Target, Rap1a immunity protein domain-containing protein from Microvirga ossetica: MMFRTFVLAACVFAASAAPSQAEMTAREFLTQHSNSQNGRAFLAGLSVAYGWIGASGNTKIFCPPESISITIDQNIELIKRYLATAPDPDKDDPLGLILLVGLRSAFPCKK
Starting binder, a 75-residue minibinder: QLLEEEFKKELDENPEAVIAGFLAVAEKFGDDAKKLAELSKEKENASEEEAKKLEEKMKKILLKMYKKAKKAAKQ

Predicted structure:
């Protein structure tokens, strides 16, 4: 998202120094971090942010049942199930985006 | 909602990663999210002692937002 797509090979070496590195991708998470403390903590943050947005915004991004709390492992399963049905290159999208699409698929909103 | 016990556990064990995940989603939403993002930028340039203080402040803001979302979900 942004100018990093056009020169990312060079920017990776120049380290787009001011901005943080690109967000962990779904591929990186599932292959390297799904059982690590760091990966699970990062996913917990994503999940809480989506819960906060869903509760506070006028625009519903996804519509979970109000009485349901889900675990980190359940968030991981939502990610895996979405990716099992999606074509590449969705795995190289940011983990947060893939989680959102998984949440929307599991908890769609009425129109 | 992420289960509260799991959220608290991860926040205690790895607050930096939890905050990073939250900000990856929420940076454009609400005054509290903006404040978290500002503190995160300030923390990047802070000394170790200042960074620890900023991190504790950020953890308090994040927990406040979580409790607010949990309360709203019950209504």
């Amino acid at each position: 998202m942004m100018f990093r797509t056009f020169v990312l090979a060079a920017c990776v070496f120049a380290a787009s120094a001011a901005p943080s590195q690109a967000e962990m991708t779904a591929r990186e998470f599932l292959t390297q971090h799904s059982n690590s403390q760091n990966g699970r903590a990062f996913l917990a943050g994503l999940s809480v942010a989506y819960g906060w947005i869903g509760a506070s915004g006028n625009t519903k991004i996804f519509c979970p049942p109000e009485s349901i709390s889900i675990t980190i492992d359940q968030n991981i399963e939502l990610i895996k199930r979405y990716l099992a049905t999606a074509p590449d290159p969705d795995k190289d999208d940011p983990l947060g985006l893939i989680l959102l699409v998984g949440l929307r698929s599991a908890f769609p909103c009425k129109k | 909602q992420l289960l509260e016990e799991e959220f608290k556990k991860e926040l205690d064990e790895n607050p930096e990663a939890v905050i990073a995940g939250f900000l990856a989603v929420a940076e454009k939403f609400g005054d509290d999210a903006k404040k978290l993002a500002e503190l995160s930028k300030e923390k990047e340039n802070a000394s170790e002692e200042e960074a620890k203080k900023l991190e504790e402040k950020m953890k308090k803001i994040l927990l406040k937002m979580y409790k607010k979302a949990k309360k709203a979900a019950k209504q």

The effects below are what a structure prediction model expects, and real binding may differ. Both the structures and the outcomes are computed, not measured.

The site is mostly one target helix, running from about Q37 to I53. Small residues (A41, A44, G45, A49) leave shallow room along it, and W52 offers a broad aromatic surface near its end. Beside it lies a loop leading through I70 and T71 to I72.

In the starting model, the binder's first residues and helix 1 cover that loop, with backbone hydrogen bonds from Q1 and L3 to I70. Helix 2 runs over the small residues, with F22 reaching W52. M65 and A69 on helix 4 also touch W52. Each candidate below is a swap, or a pair of swaps, made on the best design so far, the parent.

Candidate 1: A17S and A33T

Now, when it comes to A17S with A33T, predicted binding to the target stays about where it was, so the parent is kept. Position 17, on helix 2, rests on the target's A41; serine keeps that contact and adds N38. Position 33, on helix 3, touches W52 as either residue. F29, in a binder loop, loses its contact with W52. Both swaps are small, which probably explains why so little changes.

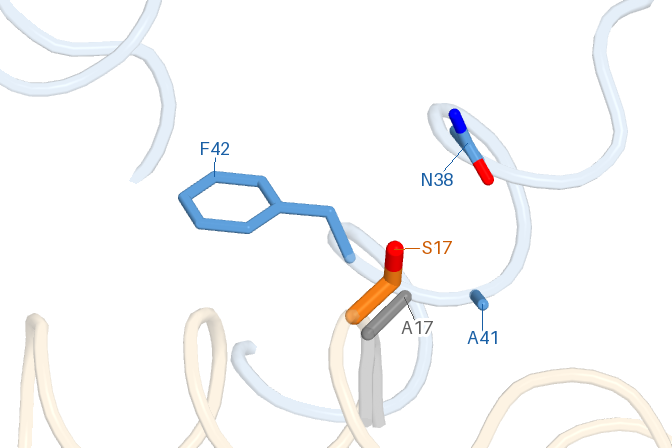
A17S in close-up, with the old side chain gray, the new one orange and the target's N38, A41 and F42 blue. Throughout, dashed lines are the polar contacts of just the one model drawn; only those that persist from model to model count as bonds in the text.

Candidate 2: E13L and F22Y

Incorporating E13L and F22Y is not expected to alter affinity appreciably, and the parent stays. On helix 1, E13 hydrogen-bonds to the target's Q37; L13 packs on Q37 instead and bonds to it through its backbone. On helix 2, F22 covers G45, V48, A49 and W52, while Y22 keeps all but W52. The binder also shifts in its pose. Tyrosine is still a large aromatic, which may be why the change is tolerated here.

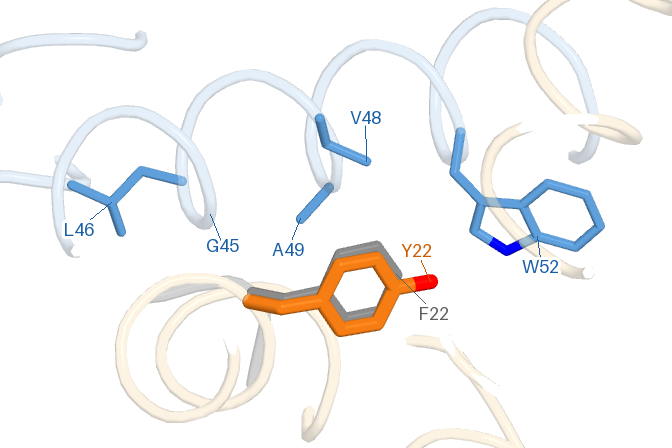
F22Y in close-up, beside the target's G45, L46, V48, A49 and W52.

Candidate 3: L3D and V25I

According to the prediction, L3D with V25I makes the binder far better at holding the target, and both swaps carry forward. D3, in the opening loop, keeps the backbone hydrogen bond with I70 that L3 had. I25, on helix 2, rests on the same L46, A49 and Y50 as valine did. Elsewhere, F22 gains a backbone hydrogen bond with G45, A26 reaches I53, and K68 packs on W52. Isoleucine's extra bulk may fill its greasy pocket better, but the pair was tried together, so neither swap can claim the gain.

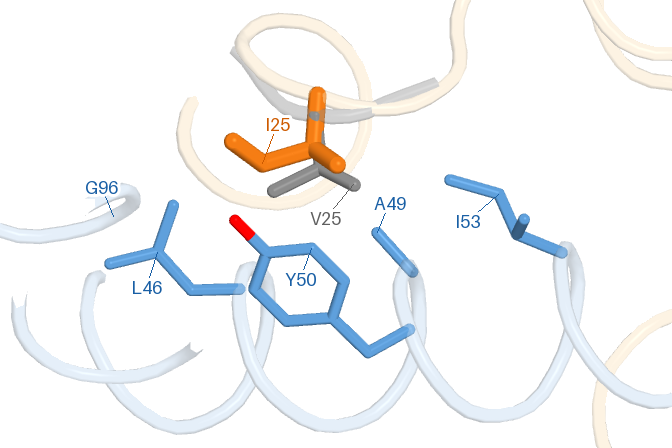
V25I in close-up, beside the target's L46, A49, Y50, I53 and G96.

Candidate 4: E10M

Once the E10M variant is adopted, the binder is predicted to bind the target more loosely, so the parent keeps E10. This helix 1 residue lies against A41, A44 and I72. Methionine holds all three and adds R40, and N14 gains a hydrogen bond to Q37, so the contact list alone would suggest an improvement. One plausible reason for the loss is charge: glutamate's negative charge suits a site near the positive R40, and methionine has none to offer.

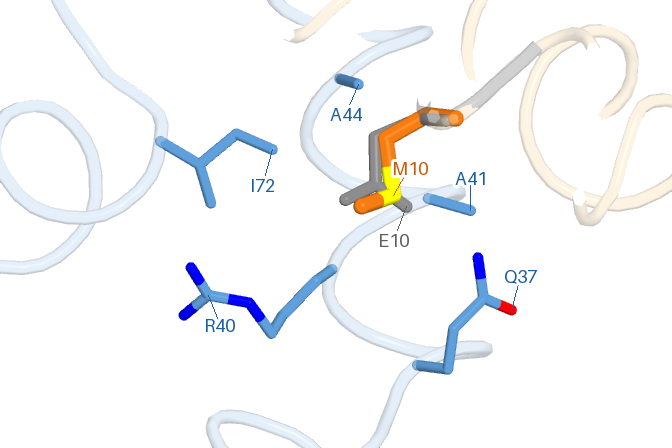
E10M in close-up, beside the target's Q37, R40, A41, A44 and I72.

Candidate 5: E16Y and F29N

When you put E16Y and F29N into the binder, predicted affinity for the target falls sharply, and the parent stands. E16, on helix 2, has no lasting contact with the target. F29, in the loop after that helix, packs on I53. The model can't place the variant reliably, so its new contacts can't be read. Asparagine is smaller and more polar than phenylalanine, a poor match for greasy I53, though E16Y may share the blame.

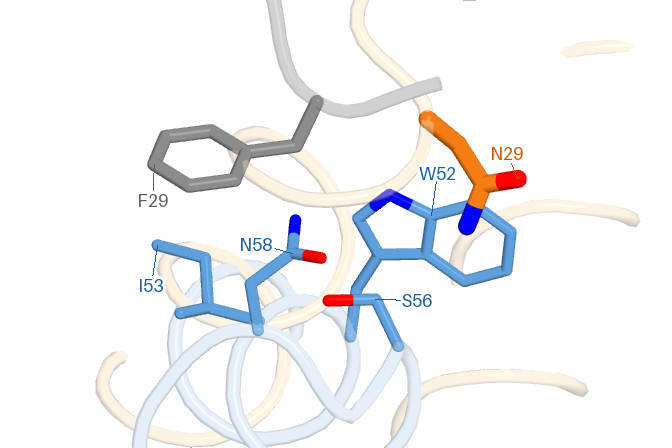
F29N, with the variant laid onto the parent's pose, beside the target's W52, I53, S56 and N58.

Candidate 6: Q1K and A17L

Now, when it comes to Q1K with A17L, binding to the target is predicted to get much worse, and neither swap is kept. Q1 starts the opening loop and pairs with I70 through its backbone. A17 sits on helix 2 against A41. With both replaced, the model no longer settles on a trustworthy arrangement. Leucine may be too bulky where alanine meets alanine, but the lysine was changed at the same time, so the cause stays open.

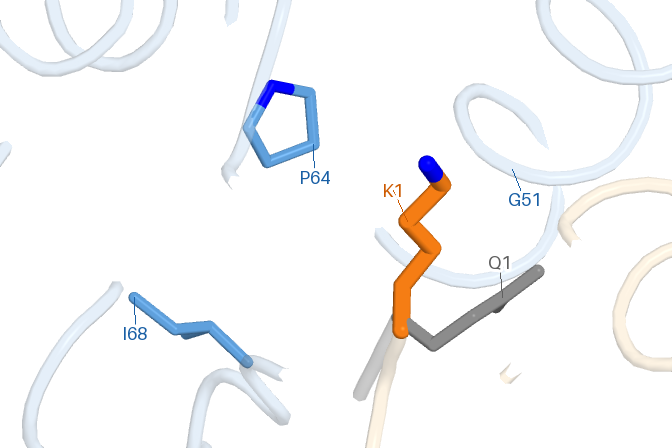
Q1K in close-up, beside the target's G51, P64 and I68.

Candidate 7: M65Q

Incorporating M65Q is expected to reduce affinity severely, so M65 stays in the parent. This residue, on helix 4, lies against the target's W52. With glutamine there, the model loses its confident placement of the binder. Because this is the only swap, the loss belongs to it. Glutamine is close to methionine in length but polar, so the likely problem is the loss of a greasy partner for the tryptophan.

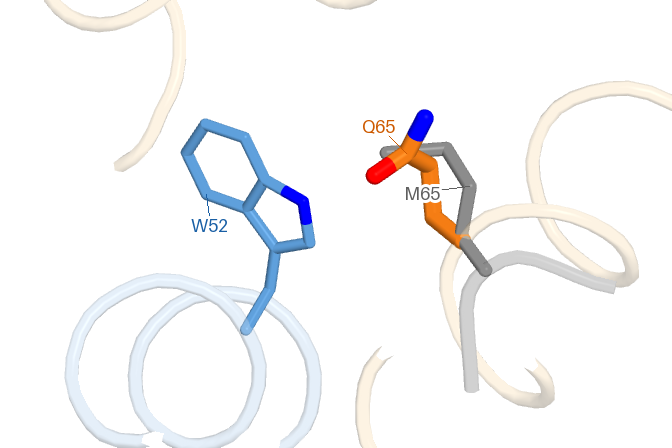
M65Q in close-up, beside the target's W52.

Candidate 8: V18Y and G21Y

According to the prediction, V18Y with G21Y makes the binder far worse at holding the target; the parent is unchanged. Both positions are on helix 2. V18 packs on A41, and G21 passes close to F42, G45 and L46 with only slight contact. No dependable pose emerges for the variant. Two large tyrosines probably need more space than this close-packed stretch has, though the pair doesn't show which one does the harm.

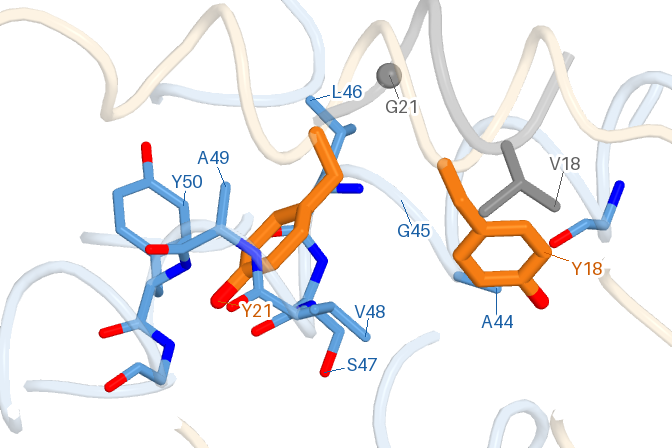
V18Y and G21Y, with the variant laid onto the parent's pose, beside the target's R40, A44, G45, L46, S47, V48, A49, Y50 and G51.

Candidate 9: N14V and E44M

Once the N14V and E44M variant is adopted, the binder is predicted to bind the target much more loosely, and the parent remains. N14 sits in the loop between helices 1 and 2, where it hydrogen-bonds to the target's N38 and packs on A41. E44, on helix 3, has no steady contact with the target. The variant's placement is too uncertain to interpret. Valine's side chain can't form hydrogen bonds, so losing the link to N38 is a reasonable suspect, but not an isolated one.

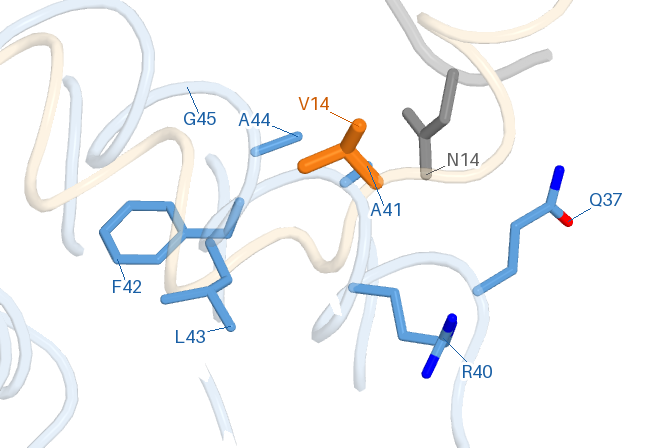
N14V, with the variant laid onto the parent's pose, beside the target's Q37, R40, A41, F42, L43, A44 and G45.

Candidate 10: V18L and A26W

When you put V18L and A26W into the binder, predicted affinity for the target falls steeply, and the parent holds its place. V18 again faces A41, while A26, further along helix 2, packs on A49 and I53. The model gives no reliable pose with the new residues. Tryptophan is far larger than alanine and may force the helix away from the target, but leucine is larger than valine too, so the fault can't be assigned.

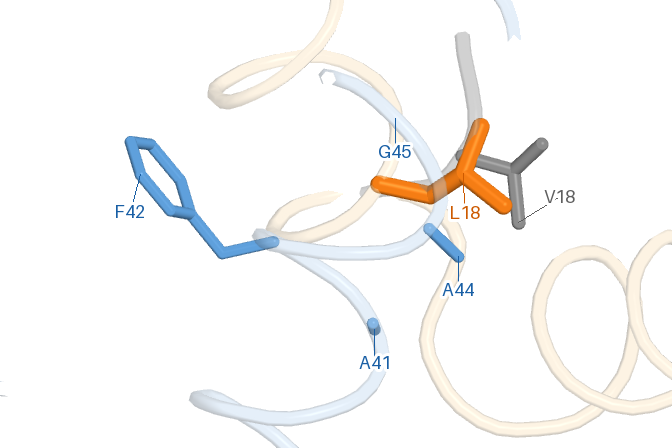
V18L in close-up, beside the target's A41, F42, A44 and G45.

Candidate 11: K74Y

Now, when it comes to K74Y, binding to the target is predicted to get much worse, so K74 stays. It lies near the end of helix 4, only grazing the target's E66. Tyrosine grazes S67 instead, and I25 picks up a contact with G96. These small differences don't account for so large a drop. Lysine's positive charge near the negative E66 might matter, but that is only a tentative reading.

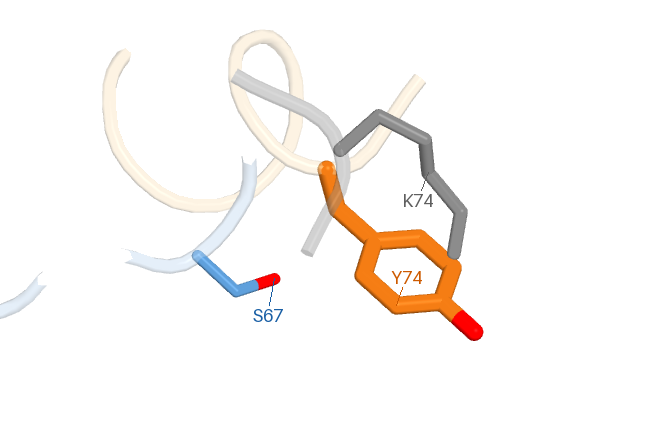
K74Y in close-up, beside the target's S67.

Candidate 12: D3G and A20E

Incorporating D3G and A20E is expected to reduce affinity heavily, and the parent keeps both original residues. G3 still makes the backbone hydrogen bond with I70, and E20, on helix 2, still packs on F42 as A20 did. What goes missing is F22's backbone hydrogen bond with G45. A charged glutamate is an awkward neighbor for F42, and glycine discards the aspartate side chain; either could contribute.

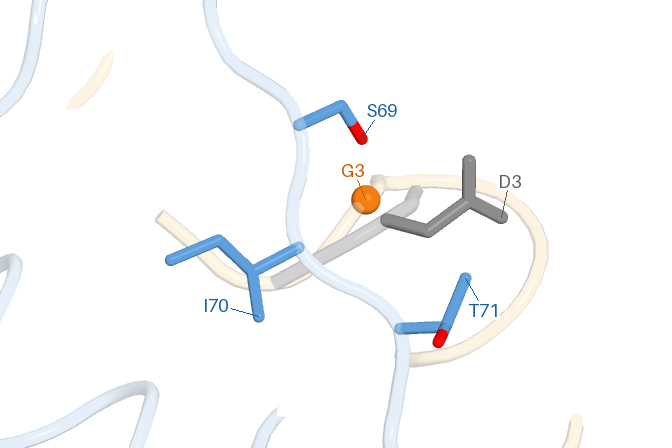
D3G in close-up, beside the target's S69, I70 and T71.

Candidate 13: E6Q and A72N

According to the prediction, E6Q with A72N makes the binder no better or worse, to any real degree, at holding the target, and the parent is kept. E6, on helix 1, packs on T71 and I72, and its side chain hydrogen-bonds to the backbone of I72. Q6 keeps that bond and T71 but drops the packing on I72. A72, on helix 4, only brushes A55, and N72 has no steady contact. Glutamine matches glutamate in size and can still hydrogen-bond, which probably explains the tolerance.

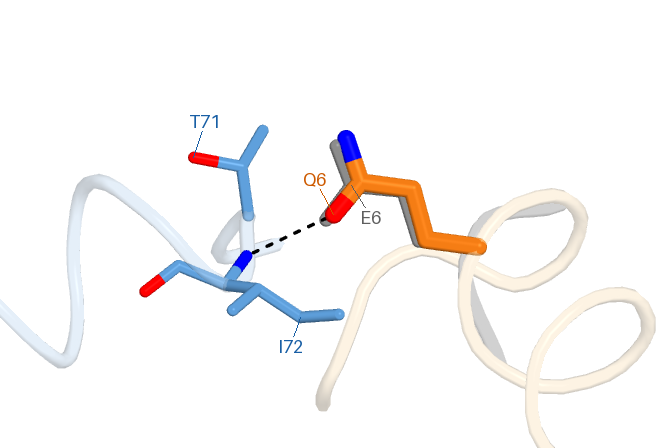
E6Q in close-up, beside the target's T71 and I72.

Candidate 14: F29H

Once the F29H variant is adopted, the binder is predicted to bind the target more tightly, and H29 joins the parent. In the loop after helix 2, histidine still packs on I53, as phenylalanine did. It also gains a hydrogen bond to W52, made by its backbone rather than its ring. As the only swap, it earns the credit. Histidine may suit this spot by staying aromatic while being more polar than phenylalanine.

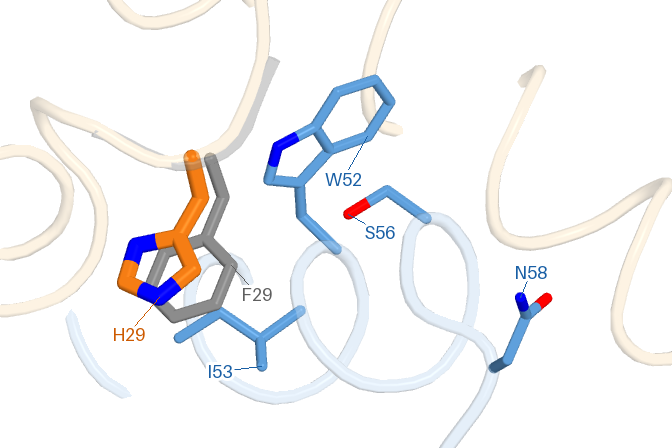
F29H in close-up, beside the target's W52, I53, S56 and N58.

Candidate 15: E6D and A33R

When you put E6D and A33R into the binder, predicted affinity for the target falls a long way, and the parent stays. D6 still hydrogen-bonds to the backbone of I72 but loses T71, as expected of a shorter side chain. On helix 3, A33 hardly meets W52, whereas R33 packs on it. Q1 gains a backbone hydrogen bond with I68, and N14 packs on Q37. Against that, A26 loses A49 and I53, and H29 loses its bond to W52. The large, charged arginine may disturb this end, but the pair leaves that unproven.

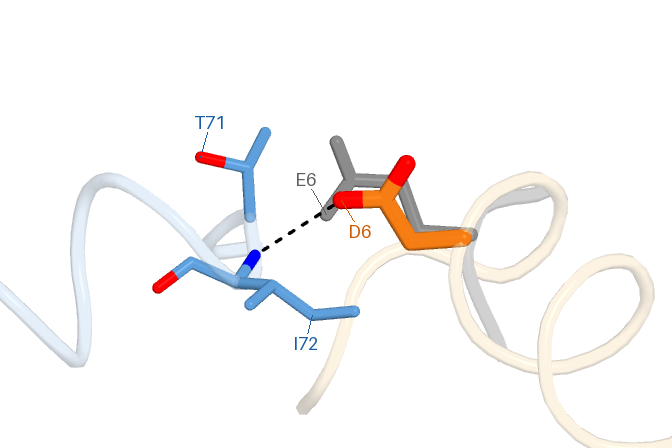
E6D in close-up, beside the target's T71 and I72.

Candidate 16: Q1M and A24L

Now, when it comes to Q1M with A24L, binding to the target is predicted to get better, and both swaps enter the parent. M1 packs on V48 and G51, and its backbone hydrogen-bonds with I68 as well as I70. L24, on helix 2, packs on E23 and F42, where A24 only skimmed L46. L2 gives up S47, and A20 gives up F42. Two larger greasy side chains probably bury more surface, though their shares of the gain are unknown.

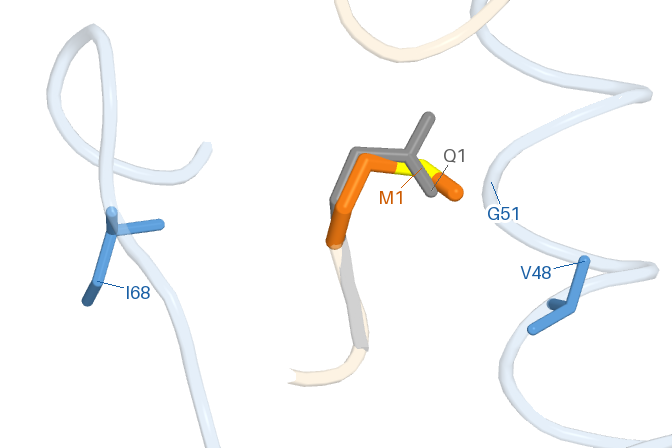
Q1M in close-up, beside the target's V48, G51 and I68.

Candidate 17: F22Y and A26Q

Incorporating F22Y and A26Q is expected to reduce affinity drastically, so the parent is unchanged. F22 covers G45, V48, A49 and W52; A26 packs on A49 and I53. The variant has no pose firm enough to read. F22Y was tolerated earlier, alongside E13L and in a different parent, so the bulkier, polar glutamine is the likelier culprit, without being proven so.

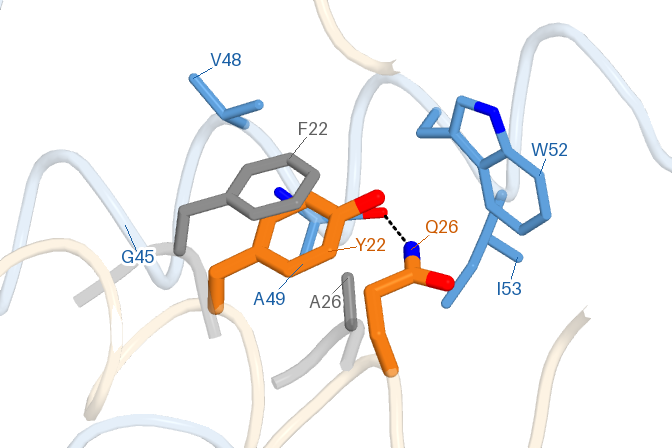
F22Y and A26Q in close-up, beside the target's G45, V48, A49, W52 and I53.

Candidate 18: M1N and I25F

According to the prediction, M1N with I25F makes the binder far worse at holding the target, and the parent keeps M1 and I25. N1 retains the backbone link to I70 but loses the one to I68, along with the packing on V48 and G51. F25 holds L46 and Y50, swaps A49 for G96, and D3 and L24 lose contacts with T71 and F42. Asparagine is a smaller, polar stand-in for methionine, and phenylalanine may be too large for its place; the two effects can't be separated.

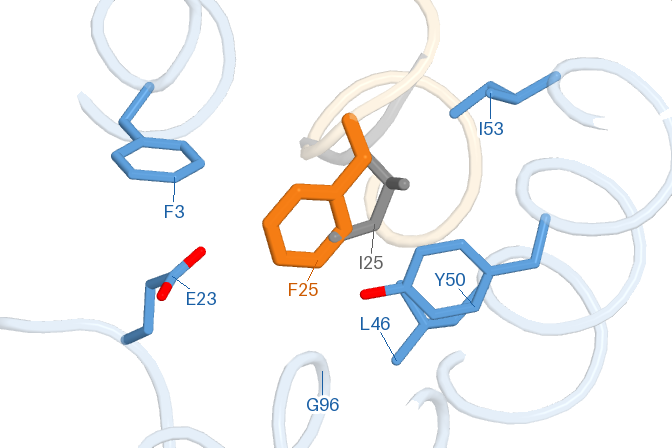
I25F, with the parent laid onto the variant's pose, beside the target's F3, E23, L46, Y50, I53 and G96.

Candidate 19: L2I and E6N

Once the L2I and E6N variant is adopted, the binder is predicted to bind the target more loosely, and the parent stays. I2, in the opening loop, keeps A44 and I72 and gains S47, including a backbone hydrogen bond, but loses V48 and T71. N6 keeps only its packing on I72. M1 loses its bond with I68, and D3 loses S69 and T71. Asparagine's shorter side chain may no longer reach the backbone of I72, though L2I may also contribute.

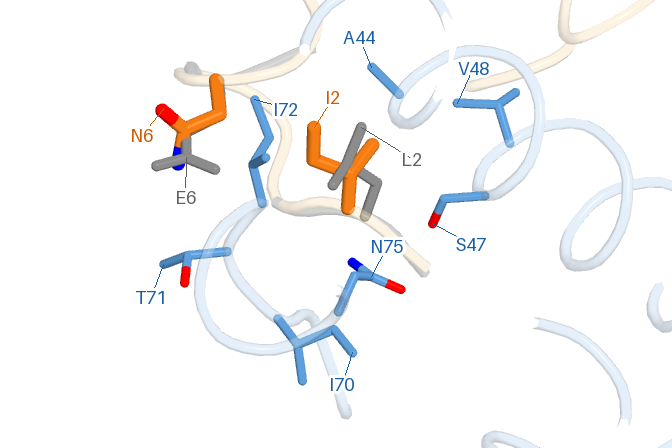
L2I and E6N in close-up, beside the target's A44, S47, V48, I70, T71, I72 and N75.

The best design

The last parent is the overall best, carrying Q1M, L3D, A24L, V25I and F29H. It is predicted to bind far more strongly than the starting binder.

Final binder: MLDEEEFKKELDENPEAVIAGFLLIAEKHGDDAKKLAELSKEKENASEEEAKKLEEKMKKILLKMYKKAKKAAKQ

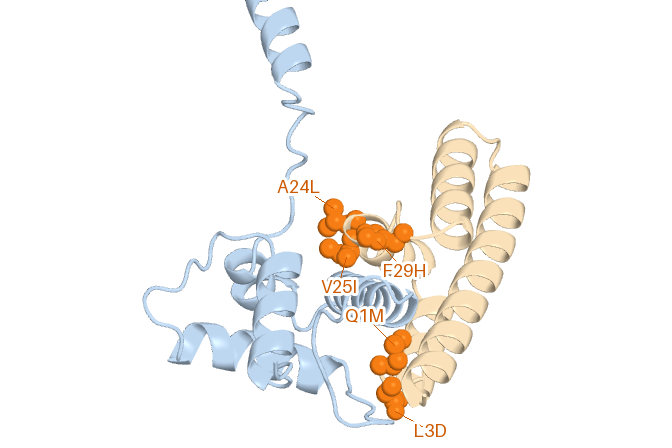
The whole final complex, with the target pale blue, the binder pale orange and the side chains that differ from the start as orange spheres.

What this target wants from a binder

The predictions favor an opening loop that pairs with the target's I70 through its backbone, with methionine at position 1 and aspartate at 3. Both arrived in pairs, so their own shares are uncertain. Leucine at 2 covers A44, V48, T71 and I72. At position 6, glutamate or glutamine looks suitable, while the shorter aspartate and asparagine appear only in losing pairs. Glutamate at 10 is favored over methionine on firmer ground, since that swap was tried alone.

Helix 2 needs a close fit to the target's small residues. Alanine or serine suits 17, valine 18 and alanine 26; larger replacements at these positions all came in failing pairs. F22 should stay a large aromatic. Isoleucine at 25 and leucine at 24 belong to winning pairs, whereas phenylalanine at 25 belongs to a losing one. N14 is worth keeping for its hydrogen bond to N38.

Around W52, the clearest lessons come from single swaps: keep greasy methionine at 65, and prefer histidine to phenylalanine at 29. Lysine at 74 is also worth keeping, although its contacts don't show why. Above all, the predictions advise against putting bulk on the tight face of helix 2 or a polar side chain in place of M65, and against judging a swap by its number of contacts alone: E10M gained contacts and still lost ground.